The target was a putative integron gene cassette protein from bacteria. Its binding site was made mostly of loops, with a few helix and strand residues, and mixed acidic patches with aromatic and other nonpolar side chains.

Target sequence: MKNFLLPPGLVRLIAIGVWPSASGAAMTVQQFNPLVAPERVQCFAEDETLICLQPPPFHTIADYVSGGGAGDFWQHFGALNQIVPEQALVIGDFGMGSDSPIILDFAVNQTNPPVLRLRWHSECKRTEWAQGAKDFDDFIEMLGLTDGVA

Starting antibody Fv, heavy and light variable domains: VH: QVQLVQSGGEVKKPGASVKVSCKASGYNIKFYGISWVRQAPGQGLEWMGWINANFRFVKYAQKVQGRVSMTIDTHTSTANMELRSLRSDDTAVYYCAKRSEHEPEGLPRPGKDVWGQGTTVTVSS VL: DVVMTQSPLSLPVTLGQPASISCRSSQSLVNKAGNNKLSWFQQRPGQSPRRLIYKGSDRDSGVPDRFSGSGSGTDFTLKISRVEAEDVGVYYCMQTLQLPLTFGGGTKVEIK

The two are predicted to dock like this:
Amino acid sequence: MKNFLLPPGLVRLIAIGVWPSASGAAMTVQQFNPLVAPERVQCFAEDETLICLQPPPFHTIADYVSGGGAGDFWQHFGALNQIVPEQALVIGDFGMGSDSPIILDFAVNQTNPPVLRLRWHSECKRTEWAQGAKDFDDFIEMLGLTDGVA
Amino acid sequence: QVQLVQSGGEVKKPGASVKVSCKASGYNIKFYGISWVRQAPGQGLEWMGWINANFRFVKYAQKVQGRVSMTIDTHTSTANMELRSLRSDDTAVYYCAKRSEHEPEGLPRPGKDVWGQGTTVTVSS
Amino acid sequence: DVVMTQSPLSLPVTLGQPASISCRSSQSLVNKAGNNKLSWFQQRPGQSPRRLIYKGSDRDSGVPDRFSGSGSGTDFTLKISRVEAEDVGVYYCMQTLQLPLTFGGGTKVEIK
């Protein structure tokens, strides 16, 4: 299994329980996966209003592609030529499934990766990997996922 | 072809539990969430919750919080919803659904909005 | 929670005539990209729901063009330009802006 140097901000949010880590006793969505207001999601991705954060362990796009399935989604809509799938670590999606993943793109920067997401262009019926945040700290600021002290 | 096939109908007494299964074919259930929606006789649709196996994310409707468990078994491609401490007002048809908000037209699909055929659960004394 | 209110509850129509169903949300469903986070579903008697419209106005695959969605923000309309016998059923709006997902109460369309 490939080991990535996770952004320090991500490690901290996991440790303080803001980032989901594992199912505990009966919890609300706010405690299990943080409630992110739609306007905050739209700061990161103007066309989205729902977000789900991936609890560890994290997997790459290459892991999802090898996981297979009928429909050939990754071959048709994964835009795999725009990323290095083995270096694209999935940290969430826009709520309803893996067809809109959010990644840390370690191919660009091994220690401070930008945050990309798969964007659907309905007029063209195509997808592309678009940068939503310049790094992880920018991402959590857009979502309002600071350490809760502020 | 994407399909969701649900388990057969059940008759239960108050206080019992029921488990409704939903077998997915035509896509990898690991990568798409399953919503559960129910419909009491003569009533409208009521969202019960949602599960995404890959993210271990669940959200339950407030009305059933504490009595419901939703799971996905990726090896059998099956989503399960268990409702415990059944009451007569839990009598309903229960649906599983795979949801998408992206353009489904004319392209290979895991992205389509697909519903199971429904499972009737009757709670009577 | 986002409350969805439909009207009318029952809508008898004559074959070949138009039908119009209204849906109102307790808060705006439009995002910064201008997309309305609202879907319309049809449930024919004895069948599972079927999505007709998503994003307020986009027809799902295989949905006849006599179905159209319009509106923005908090007020939405589903129109059937010429009702056919197969259009009998209950129609629901549903918001997809935020969890929990919530449905309107339904509008029963029947042939008079």
């Amino acid at each position: 299994m490939k080991n990535f140097l996770l952004p320090p901000g991500l490690v901290r949010l996991i440790a303080i329980g803001v980032w989901p880590s594992a199912s505990g006793a009966a919890m609300t969505v706010q405690q299990f996966n943080p409630l992110v207001a739609p306007e905050r999601v739209q700061c990161f991705a103007e066309d989205e209003t729902l977000i789900c954060l991936q609890p560890p362990p994290f997997h790459t796009i290459a892991d999802y592609v090898s996981g297979g399935g009928a429909g050939d989604f990754w071959q048709h809509f994964g835009a795999l030529n725009q990323i290095v799938p083995e270096q694209a670590l999935v940290i969430g999606d826009f709520g309803m499934g893996s067809d809109s993943p959010i990644i840390l793109d370690f191919a660009v920067n091994q220690t401070n990766p930008p945050v990309l997401r798969l964007r659907w262009h309905s007029e063209c019926k195509r997808t592309e990997w678009a940068q939503g945040a310049k790094d992880f700290d920018d991402f959590i600021e857009m979502l309002g996922l600071t350490d809760g002290v502020a | 072809q994407v399909q969701l096939v649900q388990s057969g109908g059940e008759v239960k007494k108050p206080g019992a539990s029921v488990k409704v299964s939903c077998k997915a074919s035509g896509y990898n259930i690991k990568f798409y969430g399953i919503s559960w929606v129910r419909q009491a006789p003569g009533q409208g649709l009521e969202w019960m919750g949602w599960i995404n196996a890959n993210f271990r994310f669940v959200k339950y409707a407030q009305k059933v919080q504490g009595r419901v468990s939703m799971t996905i078994d990726t090896h059998t491609s099956t989503a399960n919803m268990e409702l415990r401490s059944l009451r007569s007002d839990d009598t309903a048809v229960y649906y599983c659904a795979k949801r998408s908000e992206h353009e489904p037209e004319g392209l290979p699909r895991p992205g389509k909005d697909v519903w199971g055929q429904g499972t009737t659960v009757t709670v009577s004394s | 929670d986002v409350v969805m209110t439909q009207s009318p509850l029952s809508l008898p129509v004559t074959l070949g005539q138009p039908a119009s169903i209204s849906c109102r949300s307790s808060q705006s469903l439009v995002n910064k990209a201008g997309n309305n986070k609202l879907s319309w579903f049809q449930q024919r008697p004895g069948q599972s729901p079927r999505r007709l419209i998503y994003k307020g106005s986009d027809r799902d695959s295989g949905v006849p063009d006599r179905f159209s969605g319009s509106g923005s923000g908090t007020d939405f309309t589903l129109k059937i330009s010429r009702v056919e016998a197969e259009d009998v059923g209950v129609y629901y709006c549903m918001q997809t802006l935020q969890l929990p997902l919530t449905f309107g109460g339904g509008t029963k369309v029947e042939i008079k």

Every structure and outcome here reflects a computer's prediction of the interface rather than a laboratory measurement. Numbering ran sequentially along each chain, without a standard antibody scheme. Antibody residues are marked heavy or light, and the residues they contacted belong to the target. Each step was compared with the parent sequence, the best design up to that point.

The first step combined heavy p.Gly33Ala, p.Phe57Arg and p.Pro108Ser. The glycine had grazed Met96 and Gly97, the phenylalanine had rested against Phe32, Asn33 and Cys52, and the proline had skimmed Gly71. This variant was predicted to bind much less strongly. It could not be placed reliably on the target, and no single mutation could be blamed.

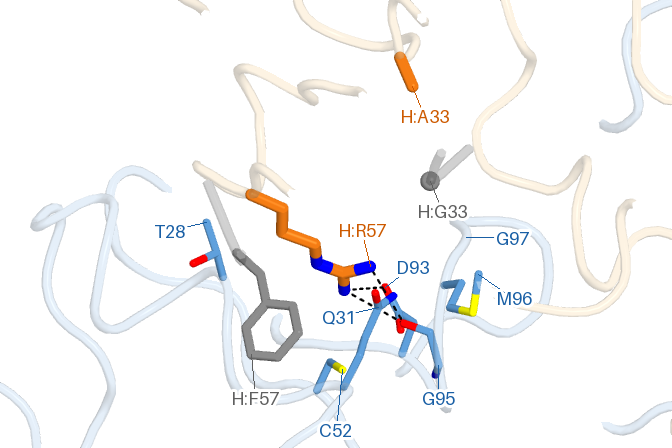
Heavy p.Phe57Arg and p.Gly33Ala near target Cys52, Asp93 and Met96, with old side chains gray, new ones orange and target residues blue. Dashes in these pictures mark polar contacts in a single prediction; a bond that most other predictions lack is treated as absent in the text.

Next came heavy p.Gly26Ile and p.Arg56Gln. The glycine had made no lasting contact, and the arginine had only brushed Pro56 and Pro57. Once these were made, the predicted interaction was severely undermined. No dependable pose emerged. Such sparse contacts did not explain the loss, though replacing glycine can strain a loop.

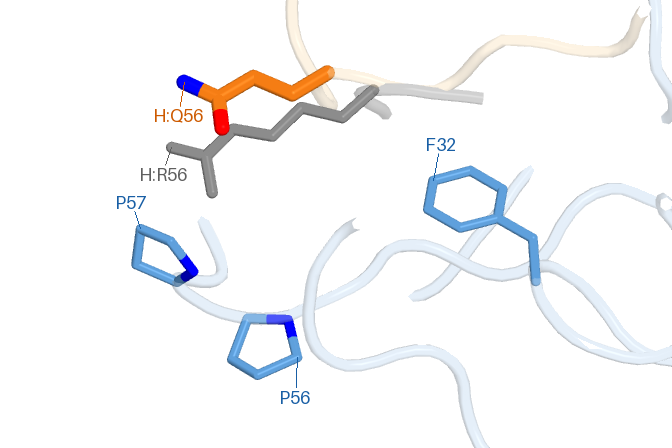
Heavy p.Arg56Gln, laid onto the earlier pose, near target Phe32, Pro56 and Pro57.

Light p.Lys32Ser shortened a CDR-L1 residue that had lain against Gln42 and Glu46, with its backbone hydrogen-bonded to Gln42. The sequence containing it was predicted to bind far more loosely. Its placement was uncertain, but serine offered neither the reach nor the positive charge that may have suited Glu46.

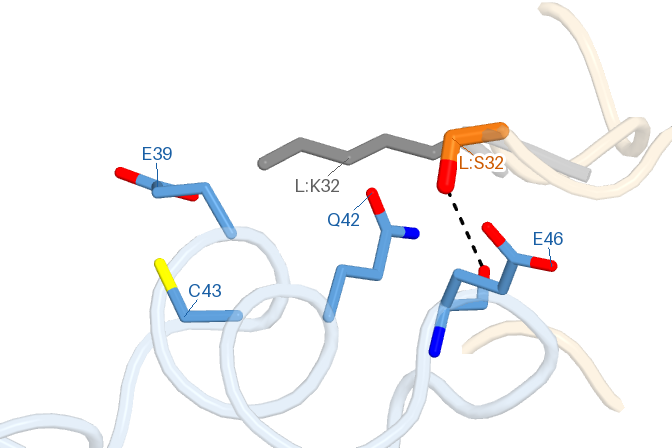
Light p.Lys32Ser near target Glu39, Gln42 and Glu46.

Heavy p.Phe31Met replaced a CDR-H1 ring that had nestled against Tyr64, Gly67 and Ser98, while the backbone hydrogen-bonded to Ser98. The variant was expected to bind much less strongly. No convincing complex was obtained, suggesting that a flexible nonpolar chain could not stand in for the flat ring.

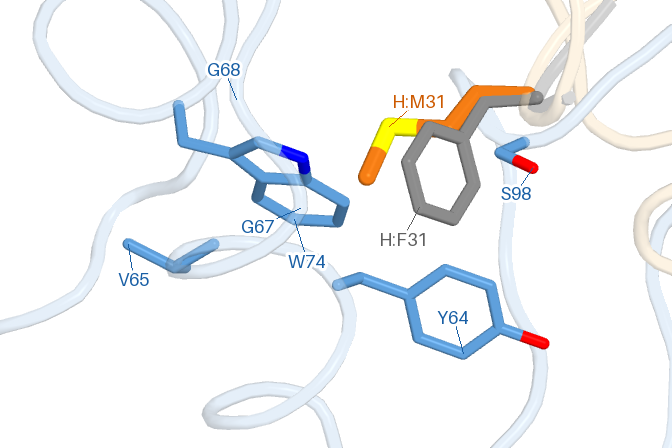
Heavy p.Phe31Met, laid onto the earlier pose, near target Tyr64, Gly67 and Ser98.

Heavy p.Tyr27Asp, p.Tyr32Ser and p.Arg109Lys were tried together. Only heavy Tyr32 had steadily touched the target, at Gly97 and Asp99. With these in place, the modelled interaction was greatly weakened. The pose was unresolved; removing both tyrosines may have cost contact surface and support for CDR-H1.

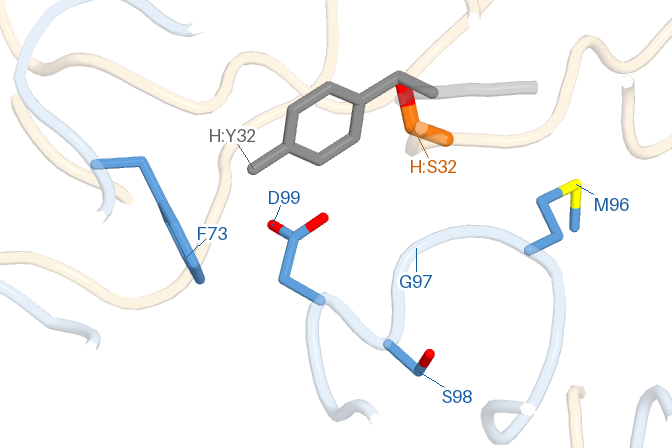
Heavy p.Tyr32Ser near target Gly97, Ser98 and Asp99.

Heavy p.Phe55Thr and p.His102Asn followed. The phenylalanine had covered Gln54, Gly92 and Asp93, while the histidine had hydrogen-bonded to Ser100 and leaned on Trp120. The resulting sequence was expected to bind far more loosely. It had no trustworthy pose, perhaps because both mutations traded a ring for a smaller polar group.

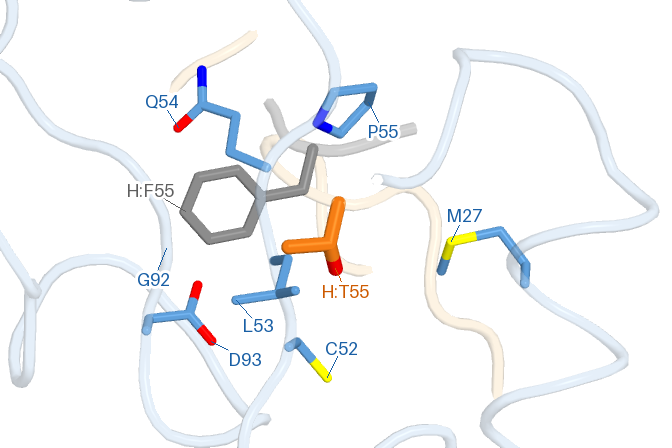
Heavy p.Phe55Thr near target Gln54, Gly92 and Asp93.

Light p.Asn31Gly removed a side chain that had met Gln42 and Asp47 and hydrogen-bonded to the Asp47 backbone. This variant was predicted to bind less strongly. Its position remained doubtful, though glycine might have made CDR-L1 too flexible. The starting design was still the parent sequence.

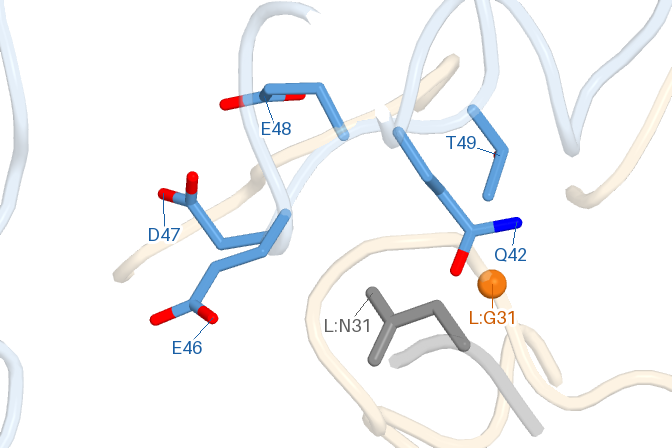
Light p.Asn31Gly, laid onto the earlier pose, near target Gln42 and Asp47.

Another step joined heavy p.Gly33Ala, p.Phe57Ser and p.Arg99Tyr. The glycine had sat at the edge of Met96 and Gly97, the phenylalanine against Phe32, Asn33 and Cys52, and the arginine against Met96. Once these were made, the predicted interaction was greatly strengthened. Heavy Ala33 pressed on Met96 and formed a backbone-to-backbone hydrogen bond with it, heavy Tyr99 also met Met96, and heavy Ser57 just reached Cys52. Heavy Asn52 gained contact with Cys52 and a hydrogen bond to Asp93, while heavy Phe31 exchanged Tyr64 for Ala70.

The smaller serine may have let the heavy loops settle around Met96, although no mutation was isolated. The alanine had also appeared in the first step, so it did not ensure a gain. All three were carried into the new parent sequence.

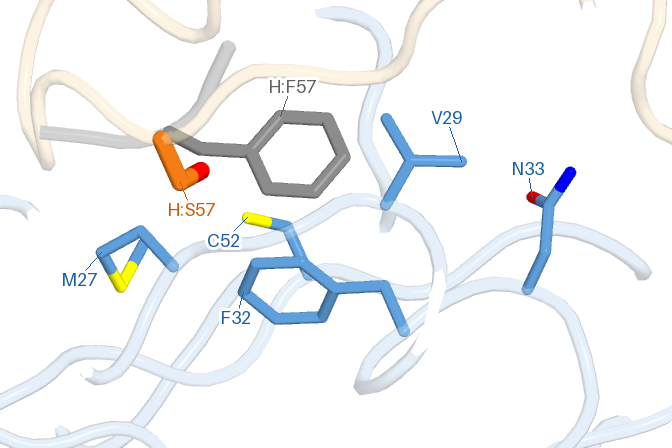
Heavy p.Phe57Ser near target Phe32, Asn33 and Cys52.

Heavy p.Lys30Arg altered a residue that had only grazed Ser98. The sequence containing it was predicted to bind with essentially unchanged tightness. Arginine was just as peripheral and kept the positive charge. Although heavy Asn54 gained a hydrogen bond to Ser98, the mutation was not retained.

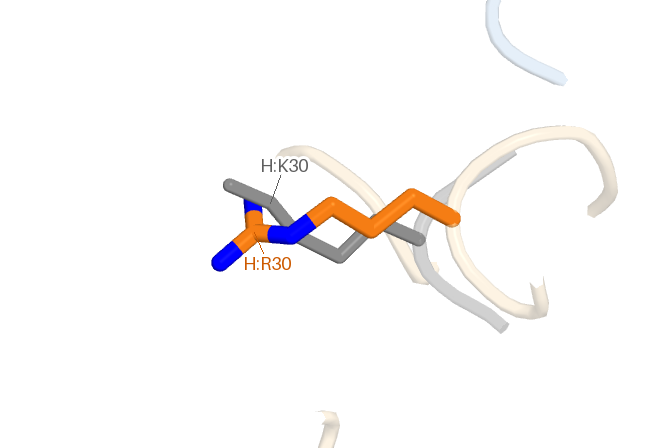
Heavy p.Lys30Arg, with no target residue close enough to be drawn.

Heavy p.Phe31Tyr was paired with heavy p.Phe55Asp. The former ring had contacted Ala70, Phe73 and Ser98, and the latter had spanned Cys52 through Pro55, plus Gly92 and Asp93. The variant was computed to bind much less strongly. The pose shifted: the tyrosine hydrogen-bonded to Trp74 and kept the Ser98 backbone bond but lost its packing, while the aspartate retained only Pro55. Both sites seemed to prefer a nonpolar ring, and Asp93 may have repelled the new acid.

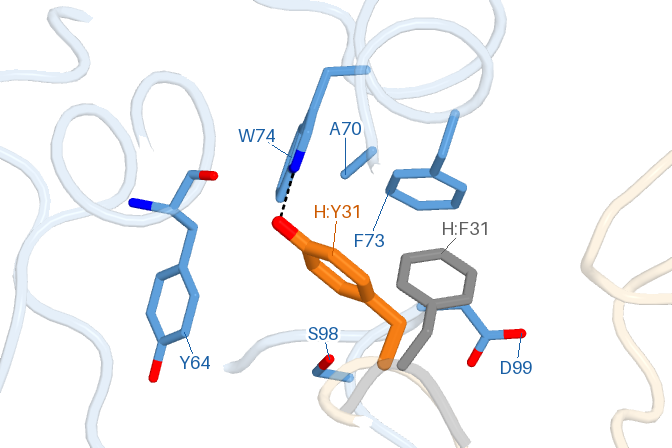
Heavy p.Phe31Tyr near target Ala70, Phe73, Trp74 and Ser98.

Heavy p.Glu103Lys and p.Glu105Gln came with light p.Lys37Leu. Heavy Glu103 had brushed Lys125, heavy Glu105 had rested on it, and light Lys37 had skimmed Asp47 and Thr49. After these mutations, the computed interaction was badly undermined. In a shifted pose, the new lysine had no stable contact, the glutamine scarcely reached Lys125, and the leucine sat on Thr49. Heavy Phe31 also lost its Ser98 backbone bond. Removing charges that complemented Lys125 and Asp47 was a plausible cause.

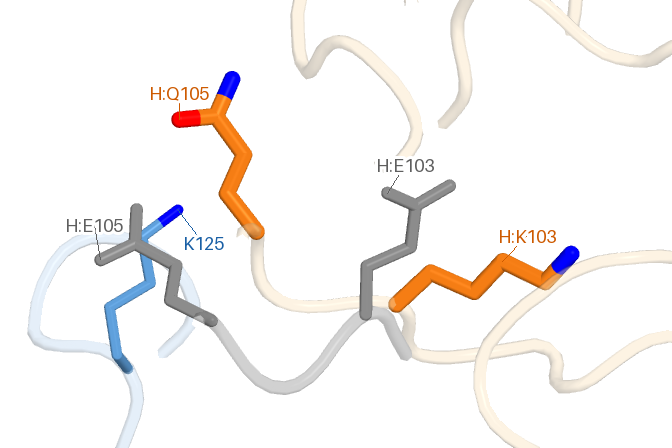
Heavy p.Glu105Gln and p.Glu103Lys near target Lys125.

Heavy p.Ala33Leu and light p.Lys32Ile were tested next. The alanine had touched Met96 and the lysine Gln42 and Glu46, each also hydrogen-bonding through its backbone. This sequence was predicted to bind far more loosely. The leucine contacted Gly95 and Met96, and the isoleucine still met Gln42 and Glu46, but the backbone bonds to Met96 and Glu46 disappeared. Branched side chains may have prevented the close approach those bonds needed.

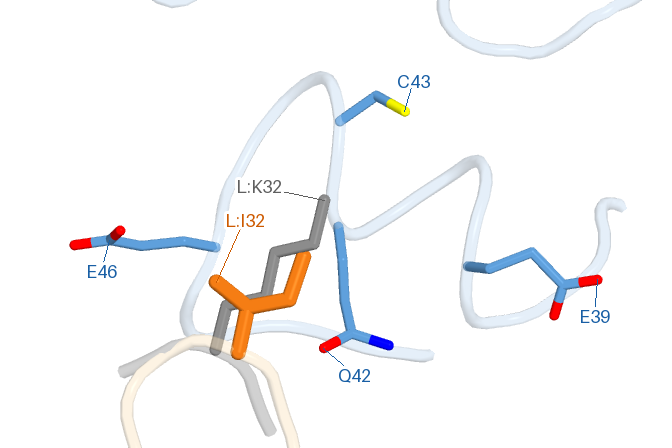
Light p.Lys32Ile near target Gln42 and Glu46.

Heavy p.Lys30Glu reversed the charge of the residue at the fringe of Ser98. The variant was predicted to bind more strongly. Glutamate hardly touched Ser98 either, but heavy Asn28 gained a backbone-to-backbone hydrogen bond with Gly69. Since arginine had made little difference, the charge reversal may have acted indirectly by repositioning CDR-H1. The mutation joined the parent sequence.

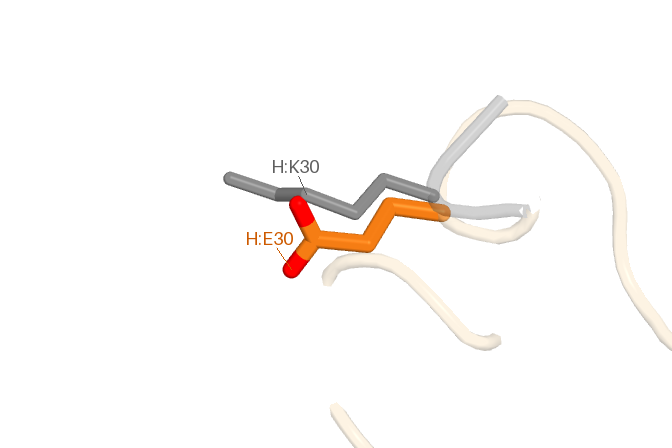
Heavy p.Lys30Glu, with no target residue near enough to appear.

Heavy p.Ser57Ile replaced a serine that by then touched and hydrogen-bonded to Asn33. Once it was made, the predicted interaction was sharply weakened. Isoleucine lay against Cys52 instead, heavy Asn28 lost its Gly69 bond, and heavy Phe31 and Tyr32 lost Asp99. Together with the phenylalanine and arginine designs, this suggested a preference for a small polar residue.

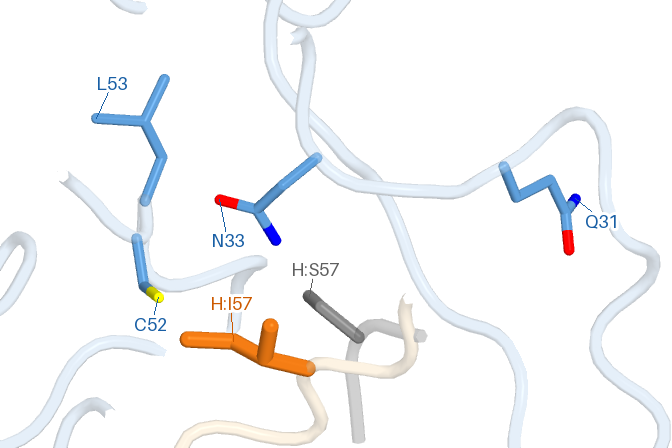
Heavy p.Ser57Ile near target Asn33 and Cys52.

Heavy p.Tyr32His changed a ring that had leaned on Asp99. The sequence containing it was expected to bind more loosely. Histidine only skimmed Met96, Gly97 and Asp99, and heavy Phe31 lost packing against Ser98 and Asp99. Like serine earlier, it may have been too small to fill the space.

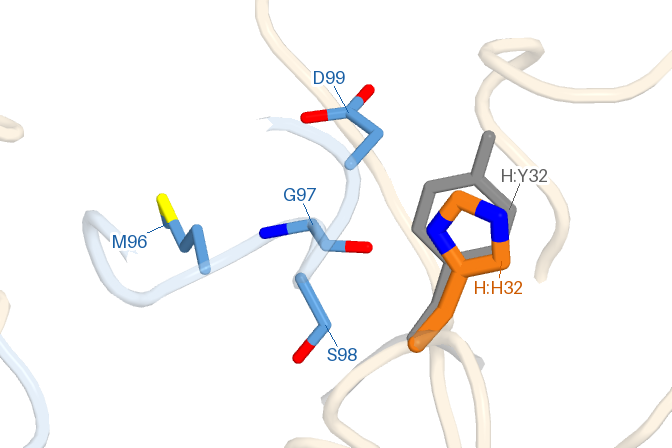
Heavy p.Tyr32His near target Met96, Gly97 and Asp99.

Heavy p.Pro110Leu was combined with light p.Asn31Ala. The proline had no steady contact in this parent sequence, while the asparagine had touched Gln42 and Asp47 and bonded to the Asp47 backbone. The variant was expected to bind more strongly. The leucine reached Phe73, and heavy Leu107 gained Asp72 and Phe73. The alanine stayed against Asp47, whose backbone now bonded to light Asn35. Added nonpolar packing may have helped, and alanine may have preserved the loop's shape better than glycine, but the contributions were not separable. Both mutations were kept.

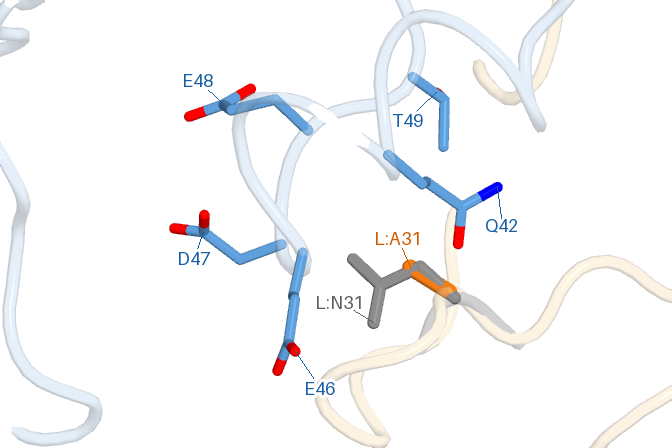
Light p.Asn31Ala near target Gln42 and Asp47.

That variant was the best overall, with a confidently modelled interface and much stronger predicted binding than the start. It carried heavy p.Lys30Glu, p.Gly33Ala, p.Phe57Ser, p.Arg99Tyr and p.Pro110Leu, and light p.Asn31Ala.

Final sequence: VH: QVQLVQSGGEVKKPGASVKVSCKASGYNIEFYAISWVRQAPGQGLEWMGWINANFRSVKYAQKVQGRVSMTIDTHTSTANMELRSLRSDDTAVYYCAKYSEHEPEGLPRLGKDVWGQGTTVTVSS VL: DVVMTQSPLSLPVTLGQPASISCRSSQSLVAKAGNNKLSWFQQRPGQSPRRLIYKGSDRDSGVPDRFSGSGSGTDFTLKISRVEAEDVGVYYCMQTLQLPLTFGGGTKVEIK

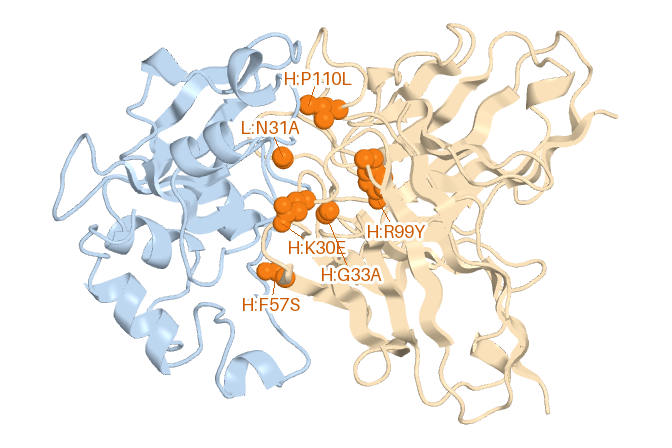
The final complex, with the target pale blue, the antibody pale orange and side chains that differ from the start as orange spheres.

The predictions favored a close fit around the target's Gly95 to Ser100 loop, with small heavy Ala33 against Met96, heavy Phe31 at Ser98, heavy Tyr32 at Asp99 and heavy His102 at Ser100. Nearby, they favored heavy Phe55 over Cys52 through Pro55, small polar heavy Ser57 beside Asn33, nonpolar heavy Leu107 and Leu110 on Phe73, and an acid at peripheral heavy position 30. Complementary charges also appeared useful, with light Lys32 and Lys37 along Glu46 to Glu48 and heavy Glu105 facing Lys125. The predictions disfavored designs that shrank the rings at heavy 31, 32 and 55, put bulky branched residues at heavy 33 or 57, placed glycine at light 31, or removed those complementary charges, although several of these mutations were seen only in combination.